# Mutations in a nanobody modelled against 4a-hydroxytetrahydrobiopterin dehydratase

A glutamate closes the chain of the target, a bacterial 4a-hydroxytetrahydrobiopterin dehydratase, placing an acidic side chain at its very C-terminus. This residue lay within the site approached by a 126-residue nanobody. All structures and outcomes described here were computed, and none was measured experimentally.

Target sequence: MPQIPGWNIIEVDGIEQLTCSFAFKDYLSALNFVNQVANLAEEEDHHPEILLEWGKVTVSWWSHKIKGLHKNDLIAAAKTDSLFSE

Starting nanobody: QVQLQESGGGLVQAGGSLRLSCAASGSISSGDSMGWYRQAPGKEREFVAGINGGGSTDYADSVKGRFTISRDNAKNTVYLQMNSLKPEDTAVYYCAVPTVRSPGLSLLPESDYTYWGQGTQVTVSS

The two are predicted to dock like this:
């Protein structure tokens, strides 16, 4: 069973990141998701990059200390998935 | 990269049935979401049916009750069963894979579908 289906690995300035985009019906629904991800980040003391657009949120996880991906980023991505209703 | 191959199109009389297949190969990043679009001559391409990574399906109003989308997870293949076909269903049918997660593929603009098949022609004669 995939742990984090739908997440991509991208490279930004030589640093690998896990990224996923999520669609919503409007800006406020997307903002609500941003707040949920922010709360998760505070609980885990691990913070992603979050891009809010009208009807879309892009979340990217990586570990700053190692300038790349760590097991905790995969866990964070899976917890982010749990916030999103498919 | 994802490659998509449609099959199953053809000529059928009104009231008949066809089953389209879309086989995907390569790396799929969207969690197994796939959708069907169609384009009739002189018209814009329109959403037909979709199935997301969680298995939820949705349909254009014009095909509800006649078309059924399904997935064979083992074969990474999505099917579109088309029953009670009408001349208005005549079009090139494309399968497509989005790069954005959605609770329903009909919510996504066409621009969020990154990978497209070459299309298969369906012609429904009266």
């Amino acid at each position: 069973m995939p742990q984090i289906p739908g997440w991509n690995i991208i490279e930004v300035d030589g640093i690998e990141q896990l990224t996923c985009s999520f669609a919503f019906k409007d800006y406020l629904s997307a903002l609500n998701f941003v707040n949920q991800v922010a709360n998760l980040a505070e609980e885990e003391d691990h913070h992603p990059e979050i891009l809010l657009e009208w009807g879309k949120v892009t979340v990217s996880w990586w570990s700053h200390k190692i300038k790349g991906l760590h097991k905790n980023d995969l866990i964070a991505a899976a917890k982010t998935d749990s916030l999103f209703s498919e | 990269q994802v490659q998509l191959q449609e099959s199953g199109g053809g000529l059928v009389q009104a009231g008949g049935s066809l089953r389209l297949s879309c086989a995907a190969s390569g790396s799929i990043s969207s969690g197994d979401s796939m959708g069907w679009y169609r384009q009739a001559p002189g018209k814009e391409r329109e959403f037909v049916a979709g199935i997301n990574g969680g298995g939820s399906t949705d349909y254009a109003d014009s095909v509800k009750g006649r078309f059924t989308i399904s997935r064979d997870n083992a074969k990474n293949t999505v099917y579109l069963q088309m029953n009670s076909l009408k001349p208005e269903d005549t079009a090139v049918y494309y399968c497509a894979v989005p790069t954005v997660r959605s609770p329903g593929l009909s919510l996504l603009p066409e621009s969020d579908y990154t990978y497209w098949g070459q299309g298969t022609q369906v012609t429904v004669s009266s």

Numbering is sequential along each chain and follows no antibody scheme. In the starting model, binder R101 in CDR3 paired backbone to backbone with target S21 and A23, packed against C20, F22 and F84, and formed salt bridges with D81 and E86. Binder V100 rested on target S21, F22 and A23, binder D112 formed a salt bridge with K56, and binder G54 made a backbone hydrogen bond to E86. Each mutation was made in the best design so far, called the parent.

## Round 1: S102N

Binder S102, in CDR3, only grazed target A23, F84 and E86. With S102N, predicted binding was poorer than the parent's. The variant could not be placed reliably, perhaps because the larger amide did not fit between the target's strand and helix.

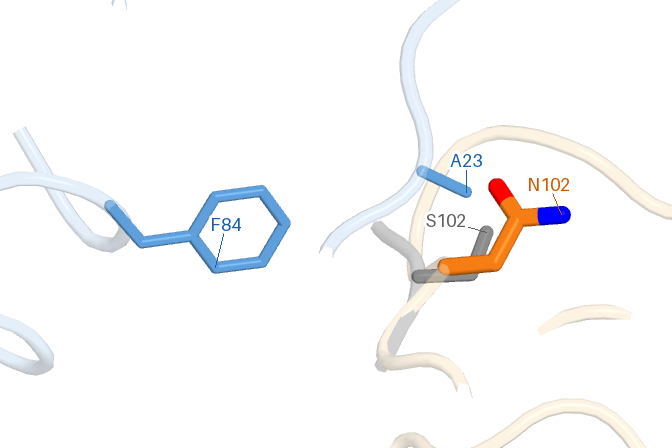
S102N near target A23 and F84, with the old side chain in gray, the new one in orange and target residues in blue. These views use one predicted model apiece and draw its polar contacts as dashes; the text follows the consensus of the predictions, so the two can differ.

## Round 2: P103R

Binder P103, also in CDR3, lay just within reach of target A23, F84 and E86. P103R was predicted to leave the nanobody about as able to bind as before, and was not kept. The arginine packed against F84 and hydrogen-bonded to its backbone, while binder S29 met target P5. However, binder G54 and R101 lost their bonds to E86, which may have cancelled the gain.

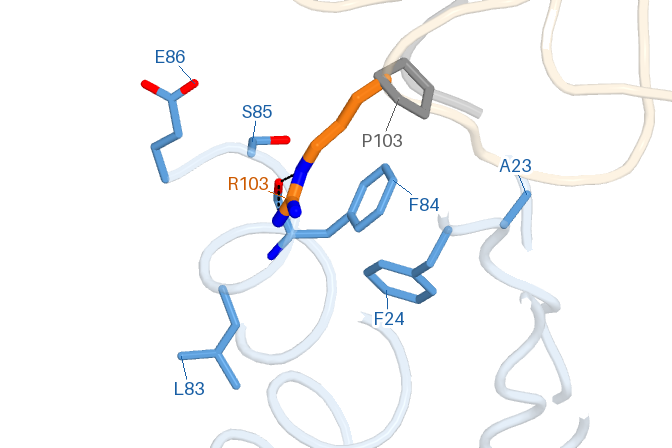
P103R with target A23, F24 and L83 to E86.

## Round 3: V100Y

Binder V100 sat against the target strand at S21, F22 and A23. In silico, V100Y looked like a large downgrade. No dependable pose emerged, suggesting that a bulky ring could not replace the compact valine so close to the paired backbones.

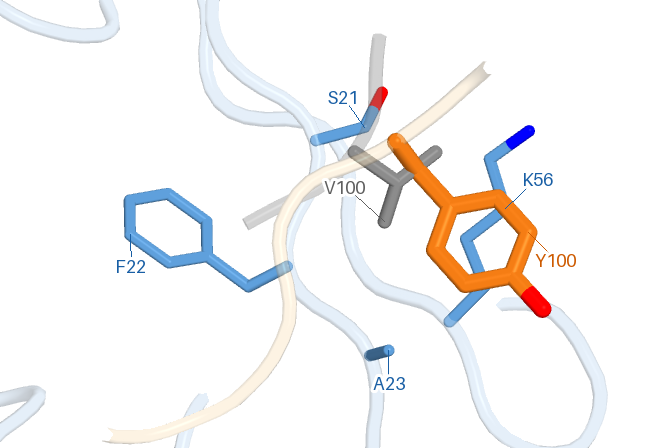
V100Y with target S21, F22, A23 and K56.

## Round 4: G53D

Binder G53, in CDR2, made only slight contact with target E86. The G53D variant performed worse than the parent in the prediction. Its placement was uncertain, but repulsion between the new carboxylate and the acidic end of the target was a plausible cause.

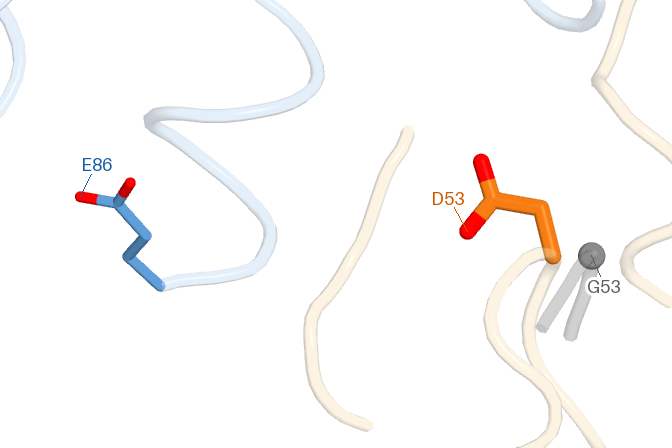
G53D beside target E86.

## Round 5: S102A

S102A removed the hydroxyl from the binder serine that skimmed target A23, F84 and E86. This variant was predicted to bind more tightly and became the parent. The alanine itself hardly touched A23 and F84, but binder V100 gained contact with target K56, and binder L107 with A23 and F24. A small nonpolar side chain may have let CDR3 settle closer to the target.

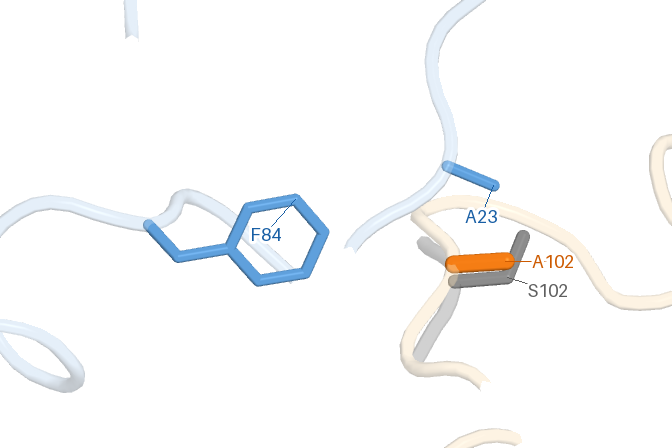
S102A with target A23 and F84.

## Round 6: R101Y

Binder R101 packed against target C20, F22 and F84, paired with the S21 and A23 backbone, and formed salt bridges with D81 and E86. Introducing R101Y greatly loosened the modelled grip. The variant had no reliable pose. Tyrosine probably could not reproduce the arginine's combination of a slender, flexible stem and a positive tip for the two acids.

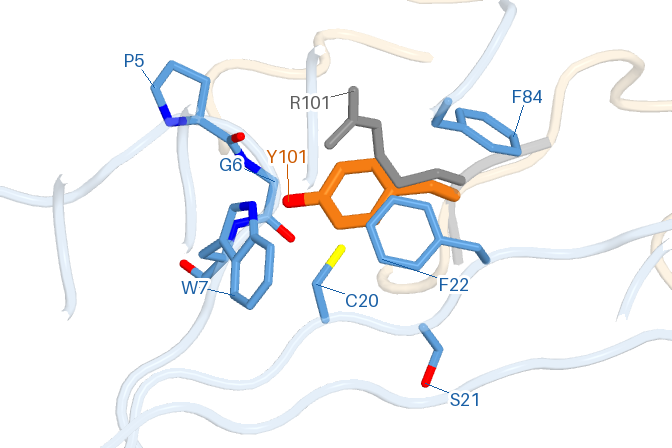
R101Y, laid onto the earlier design's pose, with target P5, G6, W7, C20, S21, F22 and F84.

## Round 7: L107A

Binder L107, further along CDR3, covered target A23, F24 and K25. Once L107A was made, binding was expected to be much poorer. No trustworthy complex was obtained, and a methyl group was presumably too short to bury this patch.

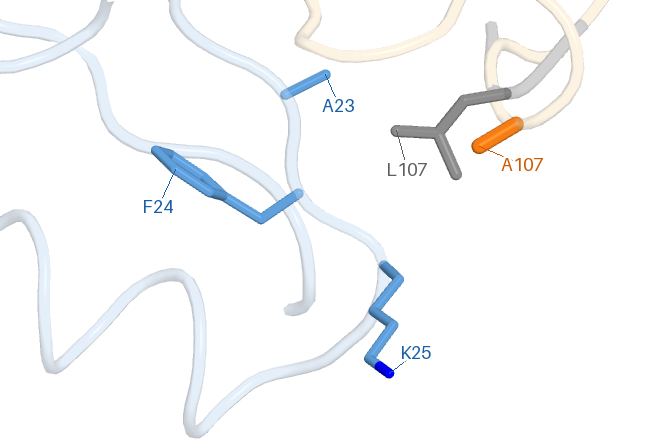
L107A with target A23, F24 and K25.

## Round 8: G53R

In the current parent, binder G53 made a backbone hydrogen bond to target E86. G53R was predicted to leave the nanobody better able to bind, and was carried forward with S102A. The arginine packed against target P5 in place of that bond. Given the result with aspartate, positive charge near the acidic terminus may also have helped, although this model showed no salt bridge from R53.

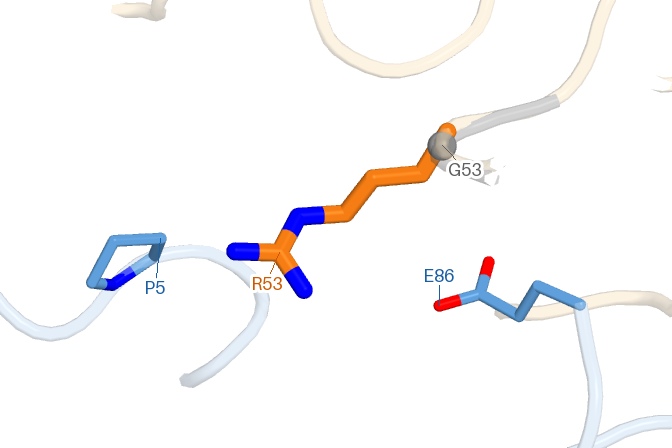
G53R with target P5 and E86.

## Round 9: A102I

Binder A102 lightly brushed target A23, F84 and E86. Computationally, A102I was a severe downgrade. The variant could not be positioned with confidence. Since both polar asparagine and nonpolar isoleucine had fared poorly here, size appeared to be the main constraint.

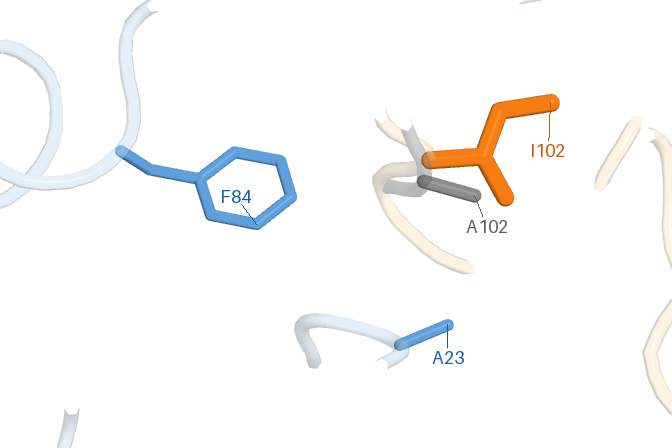
A102I with target A23 and F84.

## Round 10: L107P

Binder L107 lay against target F24 and K25 in this parent. The L107P variant performed far worse in the prediction. No convincing pose was found. Proline lacks the reach of leucine and may also have distorted the loop.

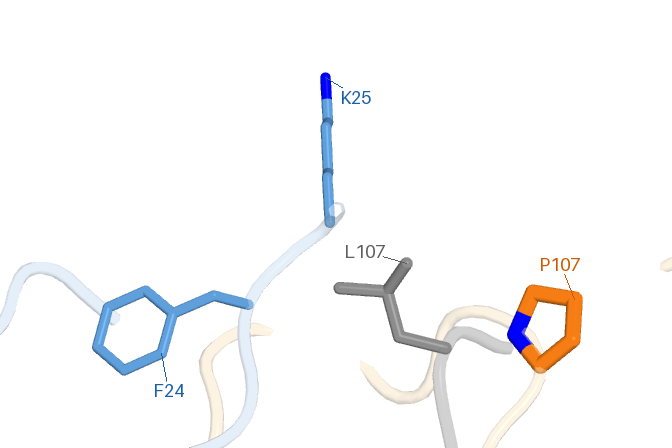
L107P, laid onto the earlier design's pose, with target F24 and K25.

## Round 11: D112Y

Binder D112, late in CDR3, formed a salt bridge with target K56. The D112Y variant was predicted to bind much less tightly. The tyrosine packed against K56 but offered no countercharge, while binder V100 lost contact with target F22 and binder L107 with K25. The salt bridge may therefore have helped to seat the whole loop.

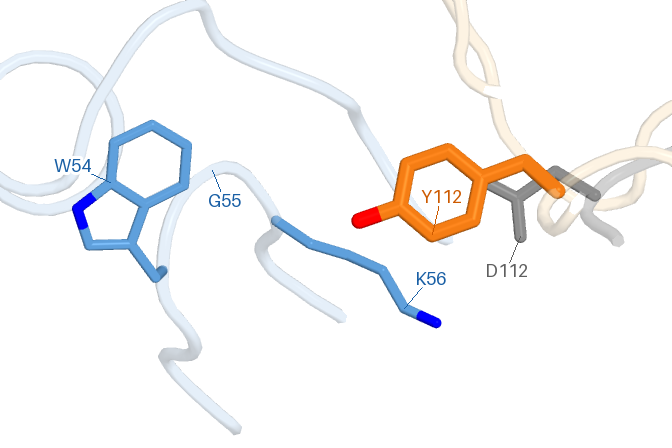
D112Y with target W54, G55 and K56.

## Round 12: P103R

P103R was tried again, now alongside S102A and G53R, where the proline made marginal contact with target A23, F84 and S85. Adding it improved the modelled grip, and the variant became the parent. As in round 2, the arginine packed against F84 and hydrogen-bonded to its backbone, but this time no contacts were lost elsewhere. Its value thus seemed to depend on the earlier mutations, although their separate roles were not resolved.

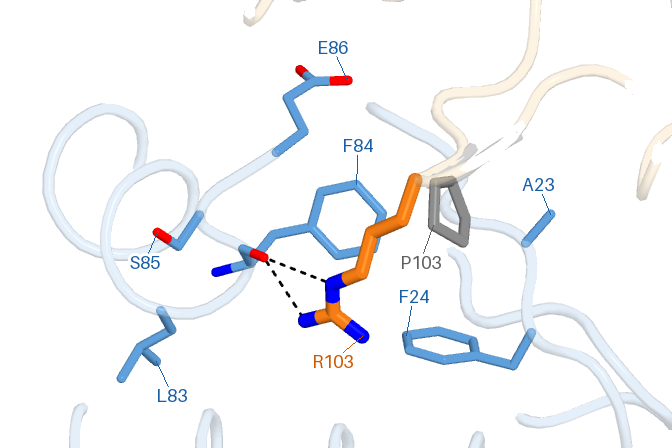
P103R with target A23, F24 and L83 to E86.

## Round 13: R103L

Binder R103 rested on target F84 and bonded to its backbone. With R103L, predicted binding was far poorer. Leucine packed against F84 and E86 but could not make the hydrogen bond. Binder R53 also lost a bond that it had by then formed to the target P5 backbone, and binder L107 left A23 and F24. Nonpolar packing alone appeared insufficient at this position.

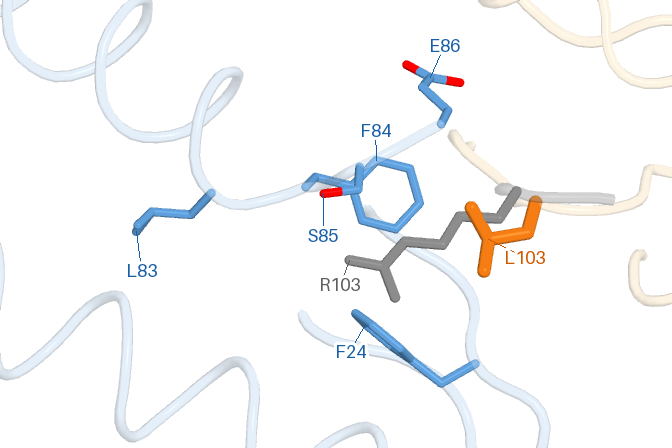
R103L with target F24 and L83 to E86.

## Round 14: N52Y

Binder N52, in CDR2, hydrogen-bonded to the backbone of target E86. N52Y was predicted to leave the nanobody much less able to bind. The pose was unresolved, but the long ring probably could not make the short amide's bond and may have crowded the terminus.

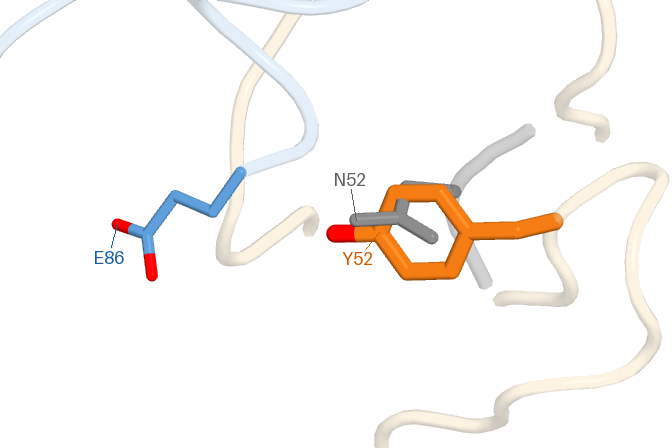
N52Y beside target E86.

## Round 15: L107Y

L107Y placed an aromatic ring where the binder leucine met target A23, F24 and K25. In silico, it looked like a major downgrade. No reliable pose resulted. Together with the alanine and proline results, this suggested that the patch needed a side chain close to leucine in size and shape.

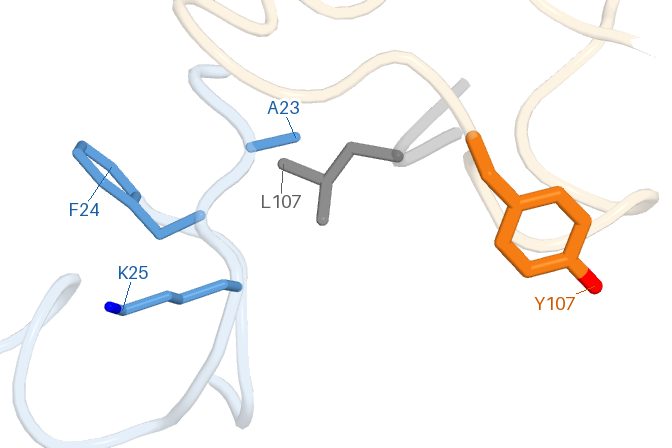
L107Y with target A23, F24 and K25.

## Round 16: L107M

L107M replaced the same leucine, packed against target A23, F24 and K25, with an unbranched side chain. The variant performed on par with the parent in the prediction, and leucine was retained. Methionine kept the contacts with A23 and F24, though not K25, and its similar volume and nonpolar character probably made it an adequate substitute.

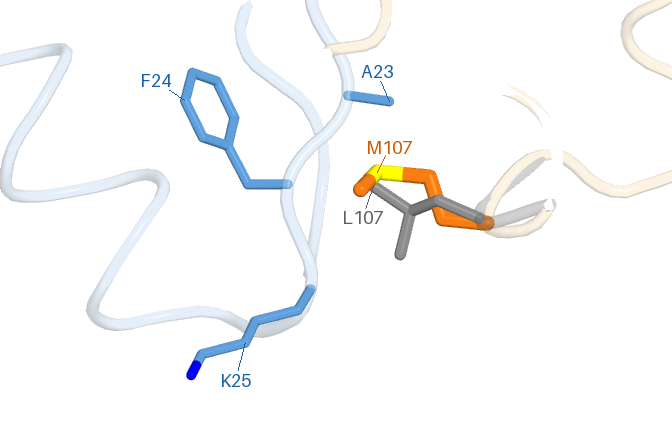
L107M with target A23, F24 and K25.

## The resulting design

The best design, from round 12, carried G53R, S102A and P103R. It was predicted to bind far better than the starting nanobody, with a confidently modelled interface. In this model, binder R53 packed against target P5 and E86, hydrogen-bonded to the P5 backbone and formed a salt bridge with E86.

Final nanobody: QVQLQESGGGLVQAGGSLRLSCAASGSISSGDSMGWYRQAPGKEREFVAGINRGGSTDYADSVKGRFTISRDNAKNTVYLQMNSLKPEDTAVYYCAVPTVRARGLSLLPESDYTYWGQGTQVTVSS

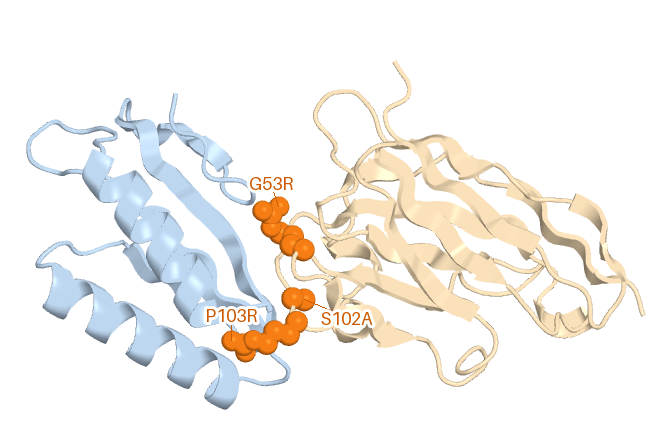
The final complex, with the target in pale blue, the binder in pale orange and side chains that differ from the start as orange spheres.

## What the target wants from a binder

The predictions favored arginines around the target's acidic C-terminal region. Binder R101 was central, pairing with the S21 and A23 backbone while reaching D81 and E86. R53 engaged target P5 and E86, and R103 engaged F84, although it helped only once S102A and G53R were present. A short polar residue at binder 52 bonded to the E86 backbone, and an acid at binder 112 complemented target K56.

Along the target strand and the loop that followed it, the models favored closely sized nonpolar side chains: valine at binder 100, alanine at 102, and leucine or methionine at 107. They disfavored acid at 53, larger residues at 102, leucine in place of R103, and alanine or proline at 107. Tyrosine was strongly disfavored wherever it was tried, at binder positions 52, 100, 101, 107 and 112.